How does a small helical protein hold on to a surface where nonpolar side chains lie among acids, histidines and exposed backbone? It has to cover the greasy parts while giving the polar groups something in exchange for the water they lose. That is the problem posed by our target, a Nudix hydrolase domain-containing protein from Actinomycetes.

Here is the target sequence: MPDATERNLVRKVVGYVLRDDRLLVFTHDDVPLEEAGIQVPAGSIERGEEPRDAAAREVLEETGVETRVVKELGIEHYDISPSRPEIHERHFFQLEPADADLPERWAAGEFSPSGSGAGARWTCWWLPIEHGHVLSAGFGARLGQLDLGRG

And here is the starting minibinder, 68 residues long: NISEKELLKMIIRADKNLEQVKKAFKEYVAKNGADSENDPMGKVFKKAIKEDMEILEGLLQRLQAMQQ

Here is the predicted structure of the unmutated complex.
Amino acid sequence: MPDATERNLVRKVVGYVLRDDRLLVFTHDDVPLEEAGIQVPAGSIERGEEPRDAAAREVLEETGVETRVVKELGIEHYDISPSRPEIHERHFFQLEPADADLPERWAAGEFSPSGSGAGARWTCWWLPIEHGHVLSAGFGARLGQLDLGRG
Amino acid sequence: NISEKELLKMIIRADKNLEQVKKAFKEYVAKNGADSENDPMGKVFKKAIKEDMEILEGLLQRLQAMQQ
Repeated sequence: MPDATERNLVRKVVGYVLRDDRLLVFTHDDVPLEEAGIQVPAGSIERGEEPRDAAAREVLEETGVETRVVKELGIEHYDISPSRPEIHERHFFQLEPADADLPERWAAGEFSPSGSGAGARWTCWWLPIEHGHVLSAGFGARLGQLDLGRG
Repeated sequence: NISEKELLKMIIRADKNLEQVKKAFKEYVAKNGADSENDPMGKVFKKAIKEDMEILEGLLQRLQAMQQ
């Protein structure tokens, strides 16, 4: 609940979908990789929505992958000043795919009639976890908390 | 409107994020050879470093302004 002196607190989720020590990421189809970078599923928590449910929803919306949350990785605050007087409260989750059979790459995008990012197209793929800190702007902040399946 | 304590916490996090990206880039180049510094992945690492440096610099400027 925001207070009367607020910085606009915006609640966000960040989803680390992990399979075989690889991280589900996406890259925009129409922007050079070195400009748009590599992204993980993320988005706003809706009013009345539990953070873990928001994480699975954003993954499904952005990548088409059904997942389940397997671990809550904690919360980080990120100040997006000077763009806006906002602090993002980012809830990080480890998720895993519900189905074992997923391709190495597939097309996705955001064309929801209710979505704010309508018209964007991207390609989903699996990034080796040792390269996970290529995620900028604090999106790599909880990679150290992942439960890896190394034998 | 941020307290100095909260700002210092954000600075510590931003510094940690930057150091993690720098370390990952160094390891990537060490594994893949010097030419990888400028391959597509190397350029993404450089972009991430630049962005995290700008975030840290902005927070430090806010701290300096708060202490005047």

Every structure here comes from a model, and every effect on binding is computed from those structures, with nothing measured.

The binder uses its first and third helices, which reach from the target's H131 and V134 across to a strand bearing the acids E76 and D79. Each variant is made from the best design so far, which I call the reference, and is compared with it.

We begin with F45->A. The binder's F45, on the third helix, rests against target V134. The predicted effect is strongly negative. The model cannot place this binder with confidence, so we have no new contacts to inspect, but a methyl group presumably covers too little of the surface under the ring.

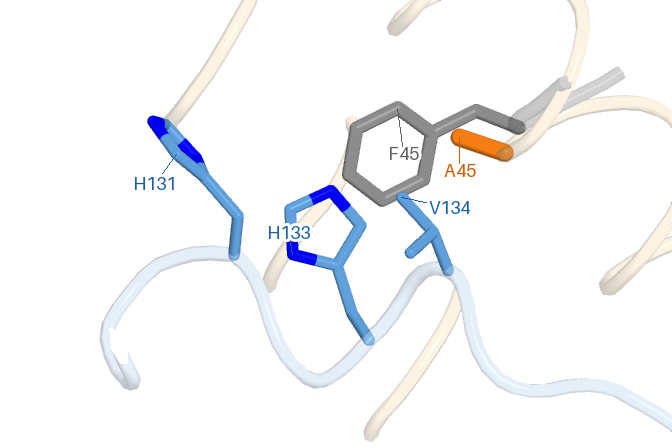
F45->A, with the old side chain in gray, the new one in orange, and target H131, H133 and V134 in blue. The close-ups each come from a single predicted structure, whose polar contacts are dashed; only those that persist from model to model count as bonds in the text.

With F45->L, the ring on target V134 gives way to a branched hydrocarbon. This variant is far less likely to bind, by the model. Again no reliable arrangement emerges, which suggests that being nonpolar is insufficient and that the ring's size or flatness matters.

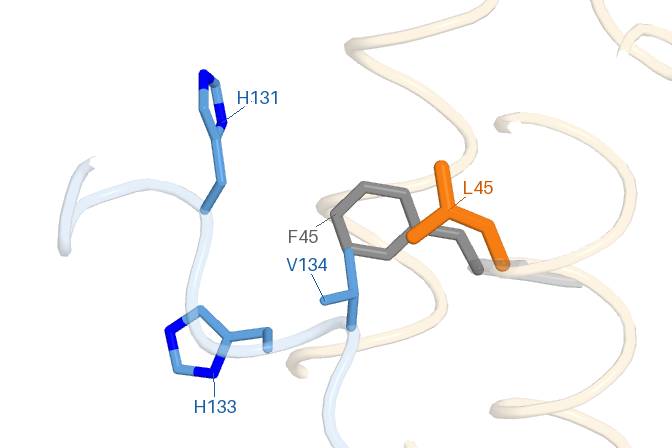
F45->L beside target H131, H133 and V134.

F45->N offers that same valine a polar amide. It ranks far worse, and its placement is uncertain. Asparagine is short and costly to take out of water, probably a poor trade for phenylalanine here.

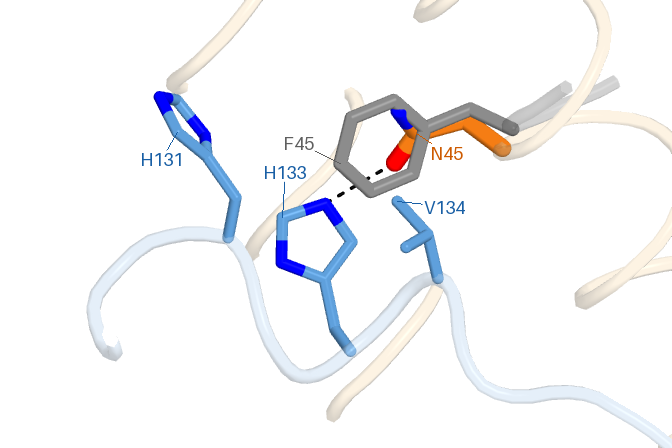
F45->N, shown with target H131, H133 and V134.

One helical turn along, A48->T changes an alanine that lies against target S136. The mutation is computed to be favorable. Threonine keeps that contact, touches target V134 and hydrogen-bonds to its backbone, plausibly because one small side chain supplies both a methyl and a hydroxyl. Elsewhere, binder D52 loses its hydrogen bond to target A137, while binder R13 gains one to target A141. This becomes the reference.

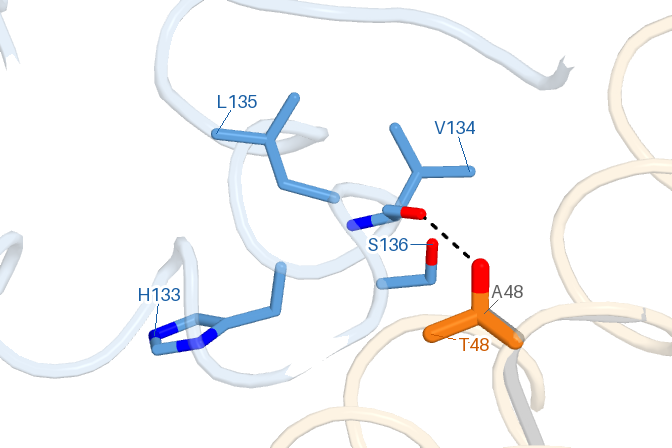
A48->T next to target H133, V134, L135 and S136.

In this reference, binder F45 touches both H131 and V134 of the target, and the next mutation is F45->P. The modelled interaction gets much weaker, with no dependable binding geometry. Proline removes the ring, like the other replacements, and may also distort the helix.

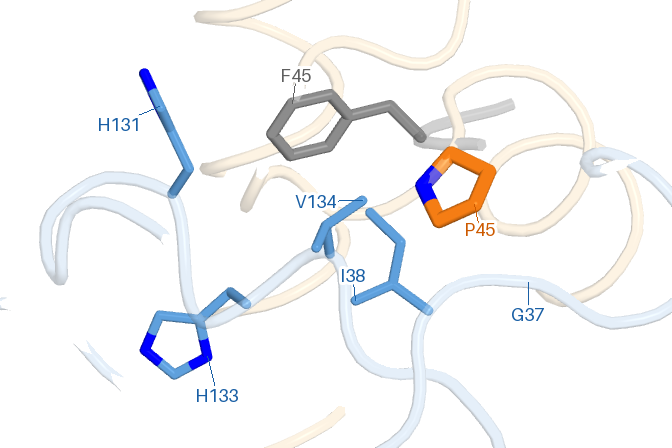
F45->P laid onto the earlier design's pose, near target I38, H131, H133 and V134.

On the first helix, Q20->N shortens an amide side chain that leans on target H133. The predicted effect is positive. Asparagine touches the same histidine, and the contacts do not really explain the gain. We carry N20 forward with T48.

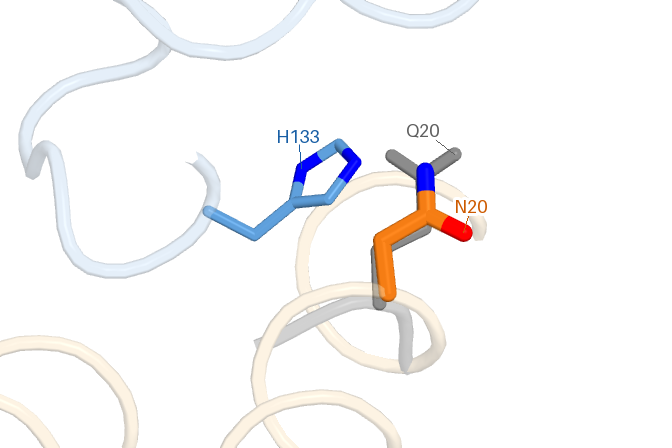
Q20->N alongside target H133.

M10->V, also on the first helix, replaces a methionine lying against target D79. The variant ranks worse. Valine only grazes target H77, so it probably lacks the reach that lets a flexible methionine settle on this strand. M10 stays.

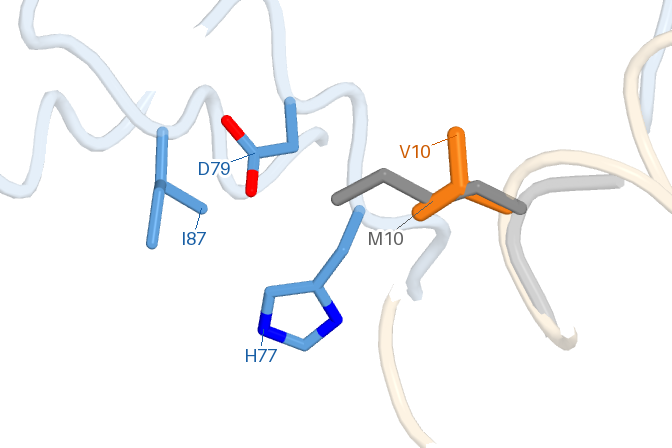
M10->V with target H77, D79 and I87.

Near the binder's amino terminus, I2->R alters a loop residue that contacts target R7 and I87. The predicted effect is neutral. Arginine finds no lasting partner, suggesting that the isoleucine's contacts contribute little, and the reference is unchanged.

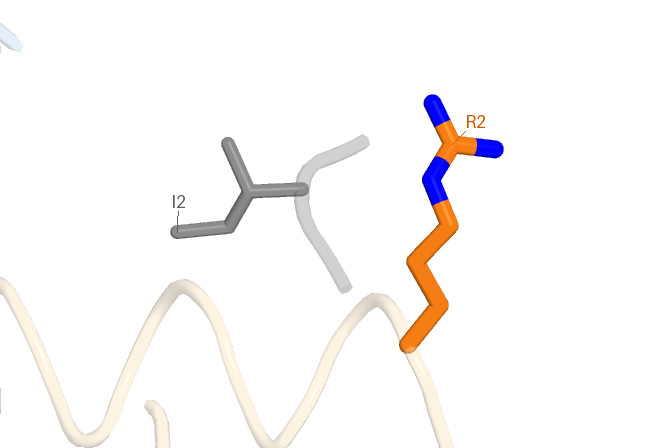
I2->R, with the old binder laid onto the new pose and no target residue near enough to draw.

Now consider R13->K. This first-helix arginine forms a salt bridge with target E76, though it also sits near the positive charge of target R142. The mutation is computed to be unfavorable. Lysine keeps the bridge and avoids the like charge, so the contacts leave the loss unexplained; charge alone seems not to decide this position.

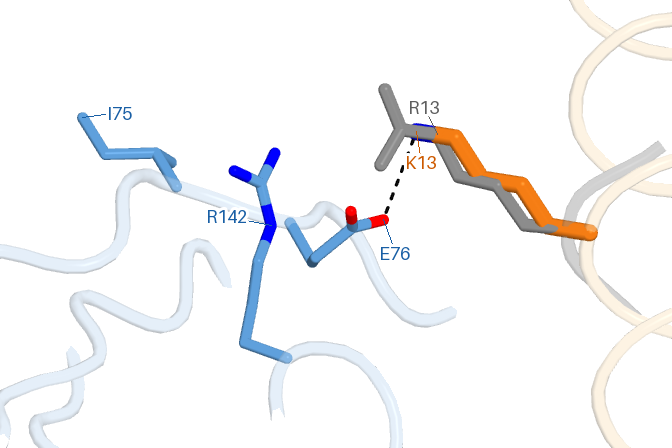
R13->K near target I75, E76 and R142.

T48->D replaces the threonine that touches target V134 and S136 and bonds to the valine's backbone. By the model, binding becomes far less likely, and no convincing complex forms. A likely reason is that aspartate brings a charge into a sheltered spot and cannot donate a hydrogen bond to a backbone carbonyl.

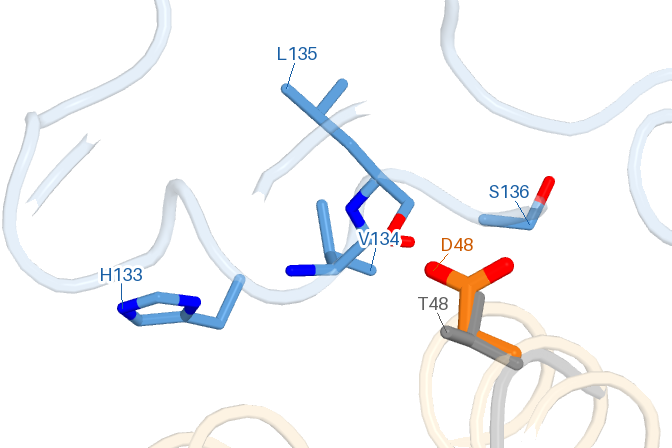
T48->D laid onto the earlier design's pose, with target H133, V134, L135 and S136.

Farther along the third helix, I55->Q changes an isoleucine that only brushes target Y78. The modelled interaction gets stronger. Glutamine lies against the tyrosine and hydrogen-bonds to the backbone of target D79, so its length and polar tip appear to suit this strand. Binder E6 and M10 also pick up contacts with target H77. Q55 joins the reference.

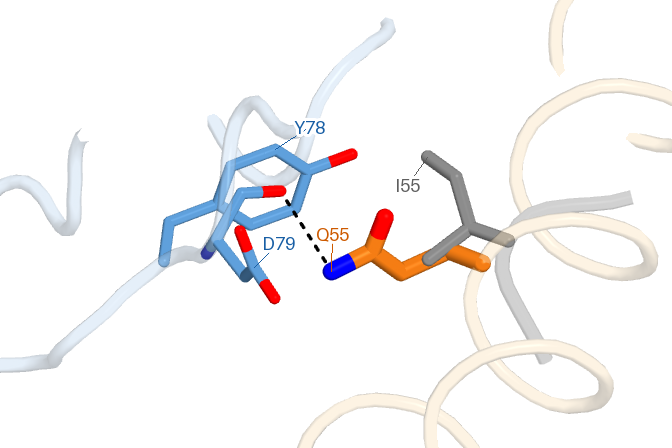
I55->Q beside target Y78 and D79.

E6->N acts on the first-helix glutamate that now touches and hydrogen-bonds to target H77. It ranks about the same. Asparagine makes no persistent contact, and binder E51 loses its bond to target S136, so neither hydrogen bond looks decisive. We keep E6.

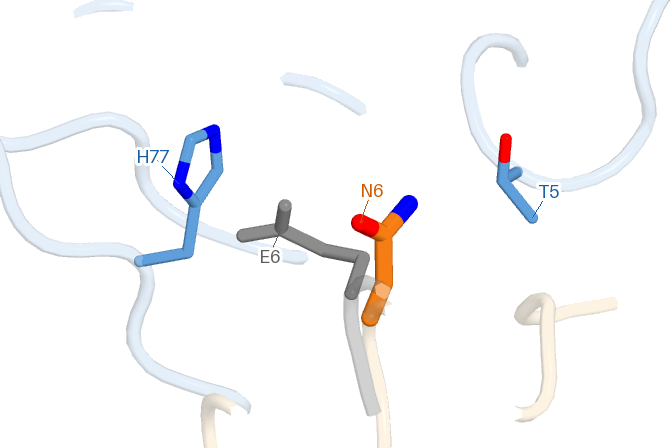
E6->N with target T5 and H77.

Next is R13->H. The arginine currently pairs with target E76, touches target A141 and bonds to its backbone, still close to target R142. The modelled interaction is essentially unchanged. Histidine hydrogen-bonds to E76, while binder N17 takes up contact with A141 and other contacts shift. Such compensation may explain why histidine is tolerated where lysine is not. R13 remains.

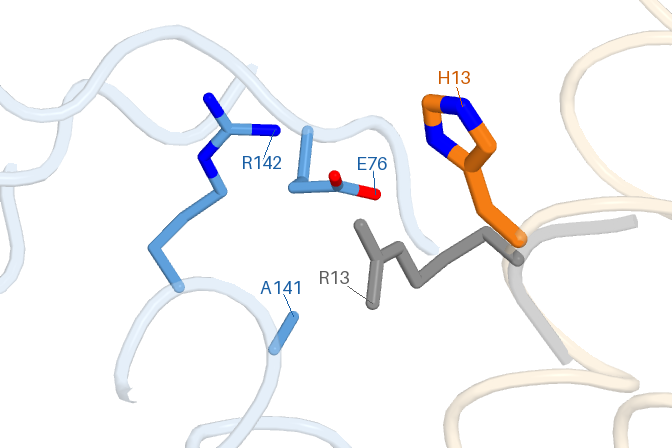
R13->H among target E76, A141 and R142.

L59->K puts a positive charge on the third helix, where leucine makes only glancing contact with target D79. The predicted effect is large and negative. Lysine forms no salt bridge and stays just as marginal, while binder E6 loses target H77 and binder M10 loses target Y78. Perhaps leucine supports the binder's own helix packing, and so positions those residues.

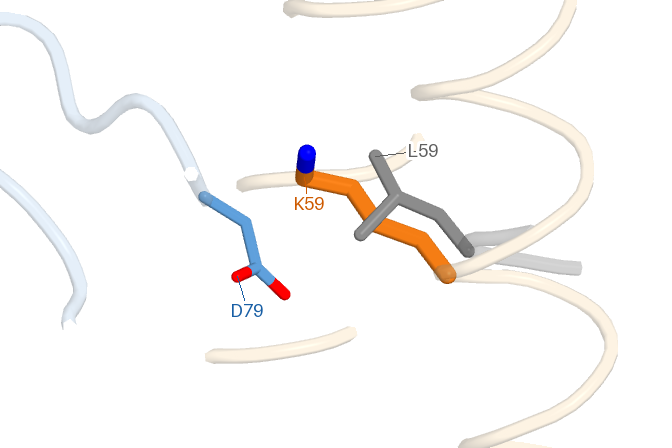
L59->K near target D79.

F45->L + E51->K changes both the ring on target H131 and V134 and the third-helix glutamate that hydrogen-bonds to target S136. The pair ranks far worse. Leucine retains only V134, lysine scarcely reaches target E35 and S136, and binder Y28 and M41 both come away from H131. Leucine alone fared badly earlier and could account for this, so we cannot assign the lysine's share.

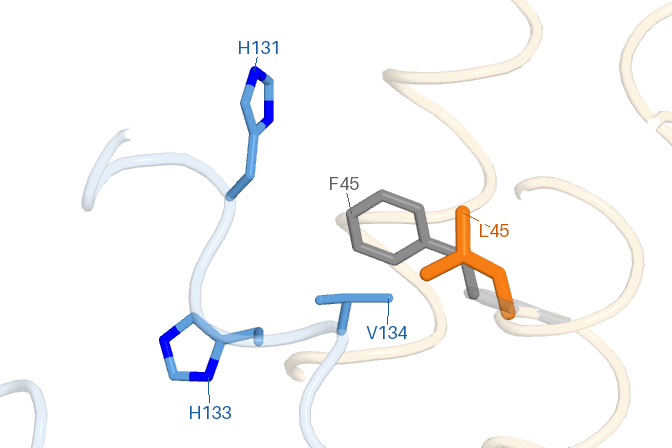
F45->L from the paired variant, with target H131, H133 and V134.

K31->R exchanges a first-helix lysine that has no regular partner on the target. The computed effect is neutral. Arginine does form a salt bridge with target E130, but an ion pair at a wet rim may barely repay the water it displaces. The reference keeps K31.

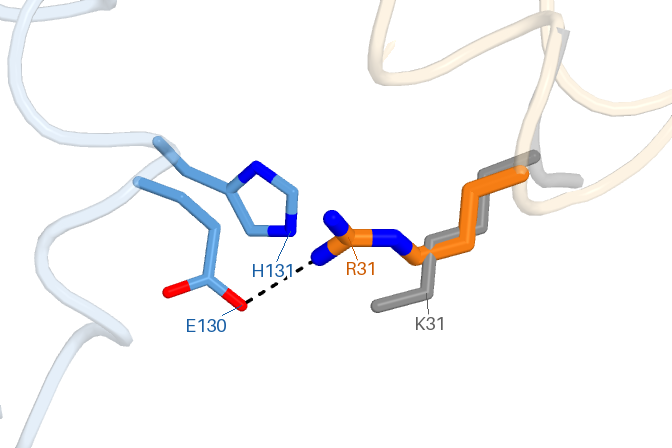
K31->R alongside target E130 and H131.

In T48->V + R62->E, the threonine bonded to target V134 loses its hydroxyl, and the third-helix arginine paired with target D79 reverses charge. By the model, this variant is about as likely to bind as the reference. Valine sits against target L135 and S136, while glutamate pairs with target R7 but lies near the like charge of D79. The mutations could each be harmless or could offset one another, and neither is retained.

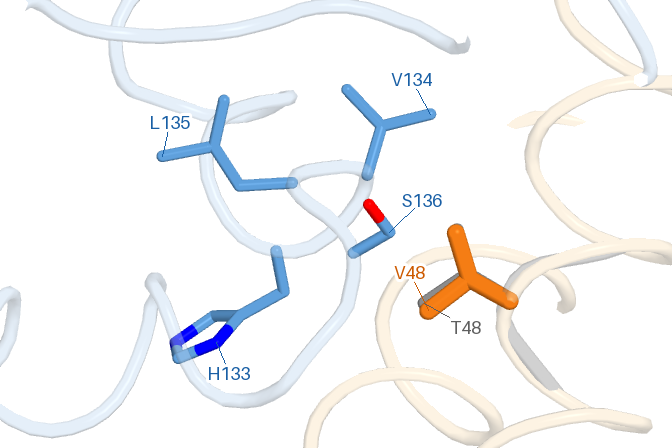
T48->V with target H133, V134, L135 and S136.

V44->A + K47->F changes neighbors on the third helix: the valine touches target L33 and V134, and the lysine lies along target E34 and E35. The combination is computed to be favorable. Alanine meets target I38, and phenylalanine spreads over the target loop from E34 through G37 and reaches S136. Binder E51 moves its hydrogen bond from S136 to the backbone of target A137. The smaller residue may make room for the ring to cover this loop, but we cannot credit either mutation alone. Both are carried forward.

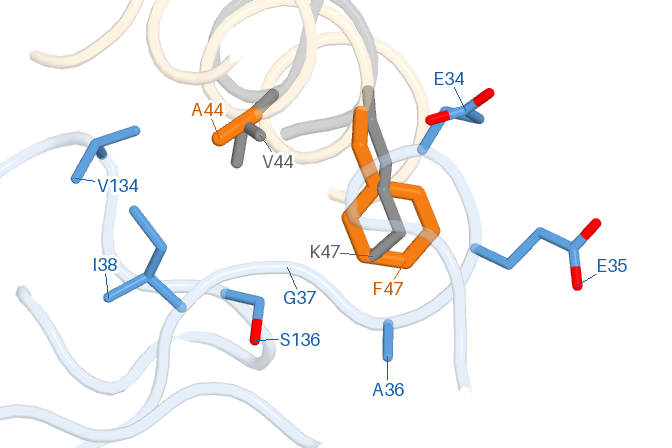
V44->A + K47->F, with target E34 through I38, V134 and S136.

That gives us the best design overall, Q20->N + V44->A + K47->F + A48->T + I55->Q. It ranks far better than the start, and its interface is predicted with confidence.

Its sequence is: NISEKELLKMIIRADKNLENVKKAFKEYVAKNGADSENDPMGKAFKFTIKEDMEQLEGLLQRLQAMQQ

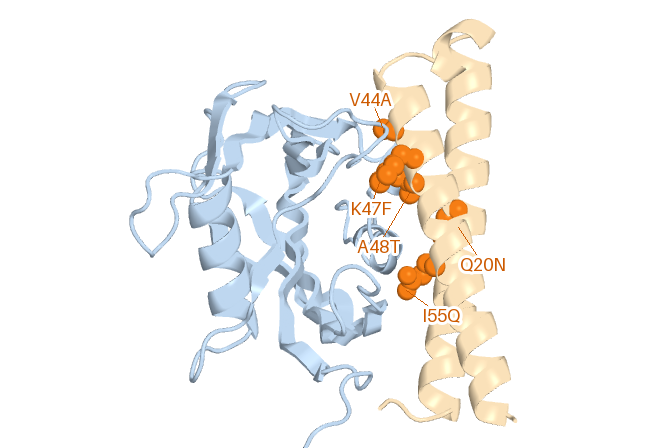
The whole final complex, with the target pale blue, the binder pale orange and the side chains that differ from the start as orange spheres.

So what does this target want? At the center, the predictions favor phenylalanine at binder position 45, covering target H131 and V134, with a small uncharged residue such as threonine at 48 to meet the nearby backbone. They favor alanine at 44 together with phenylalanine at 47 against the target's acidic loop, and glutamine at 55 to reach the backbone of target D79. On the binder's first helix, they prefer the long methionine at 10, arginine or histidine at 13 facing target E76, and asparagine at 20 beside target H133.

The predictions argue against giving up the ring at binder position 45, and against aspartate at 48, valine at 10 and lysine at 13 or 59. Substitutions at 2, 6 and 31 make little difference. For all the acids on this surface, the modelled gains come with uncharged side chains, mostly ones that fit its shape or hydrogen-bond to its backbone.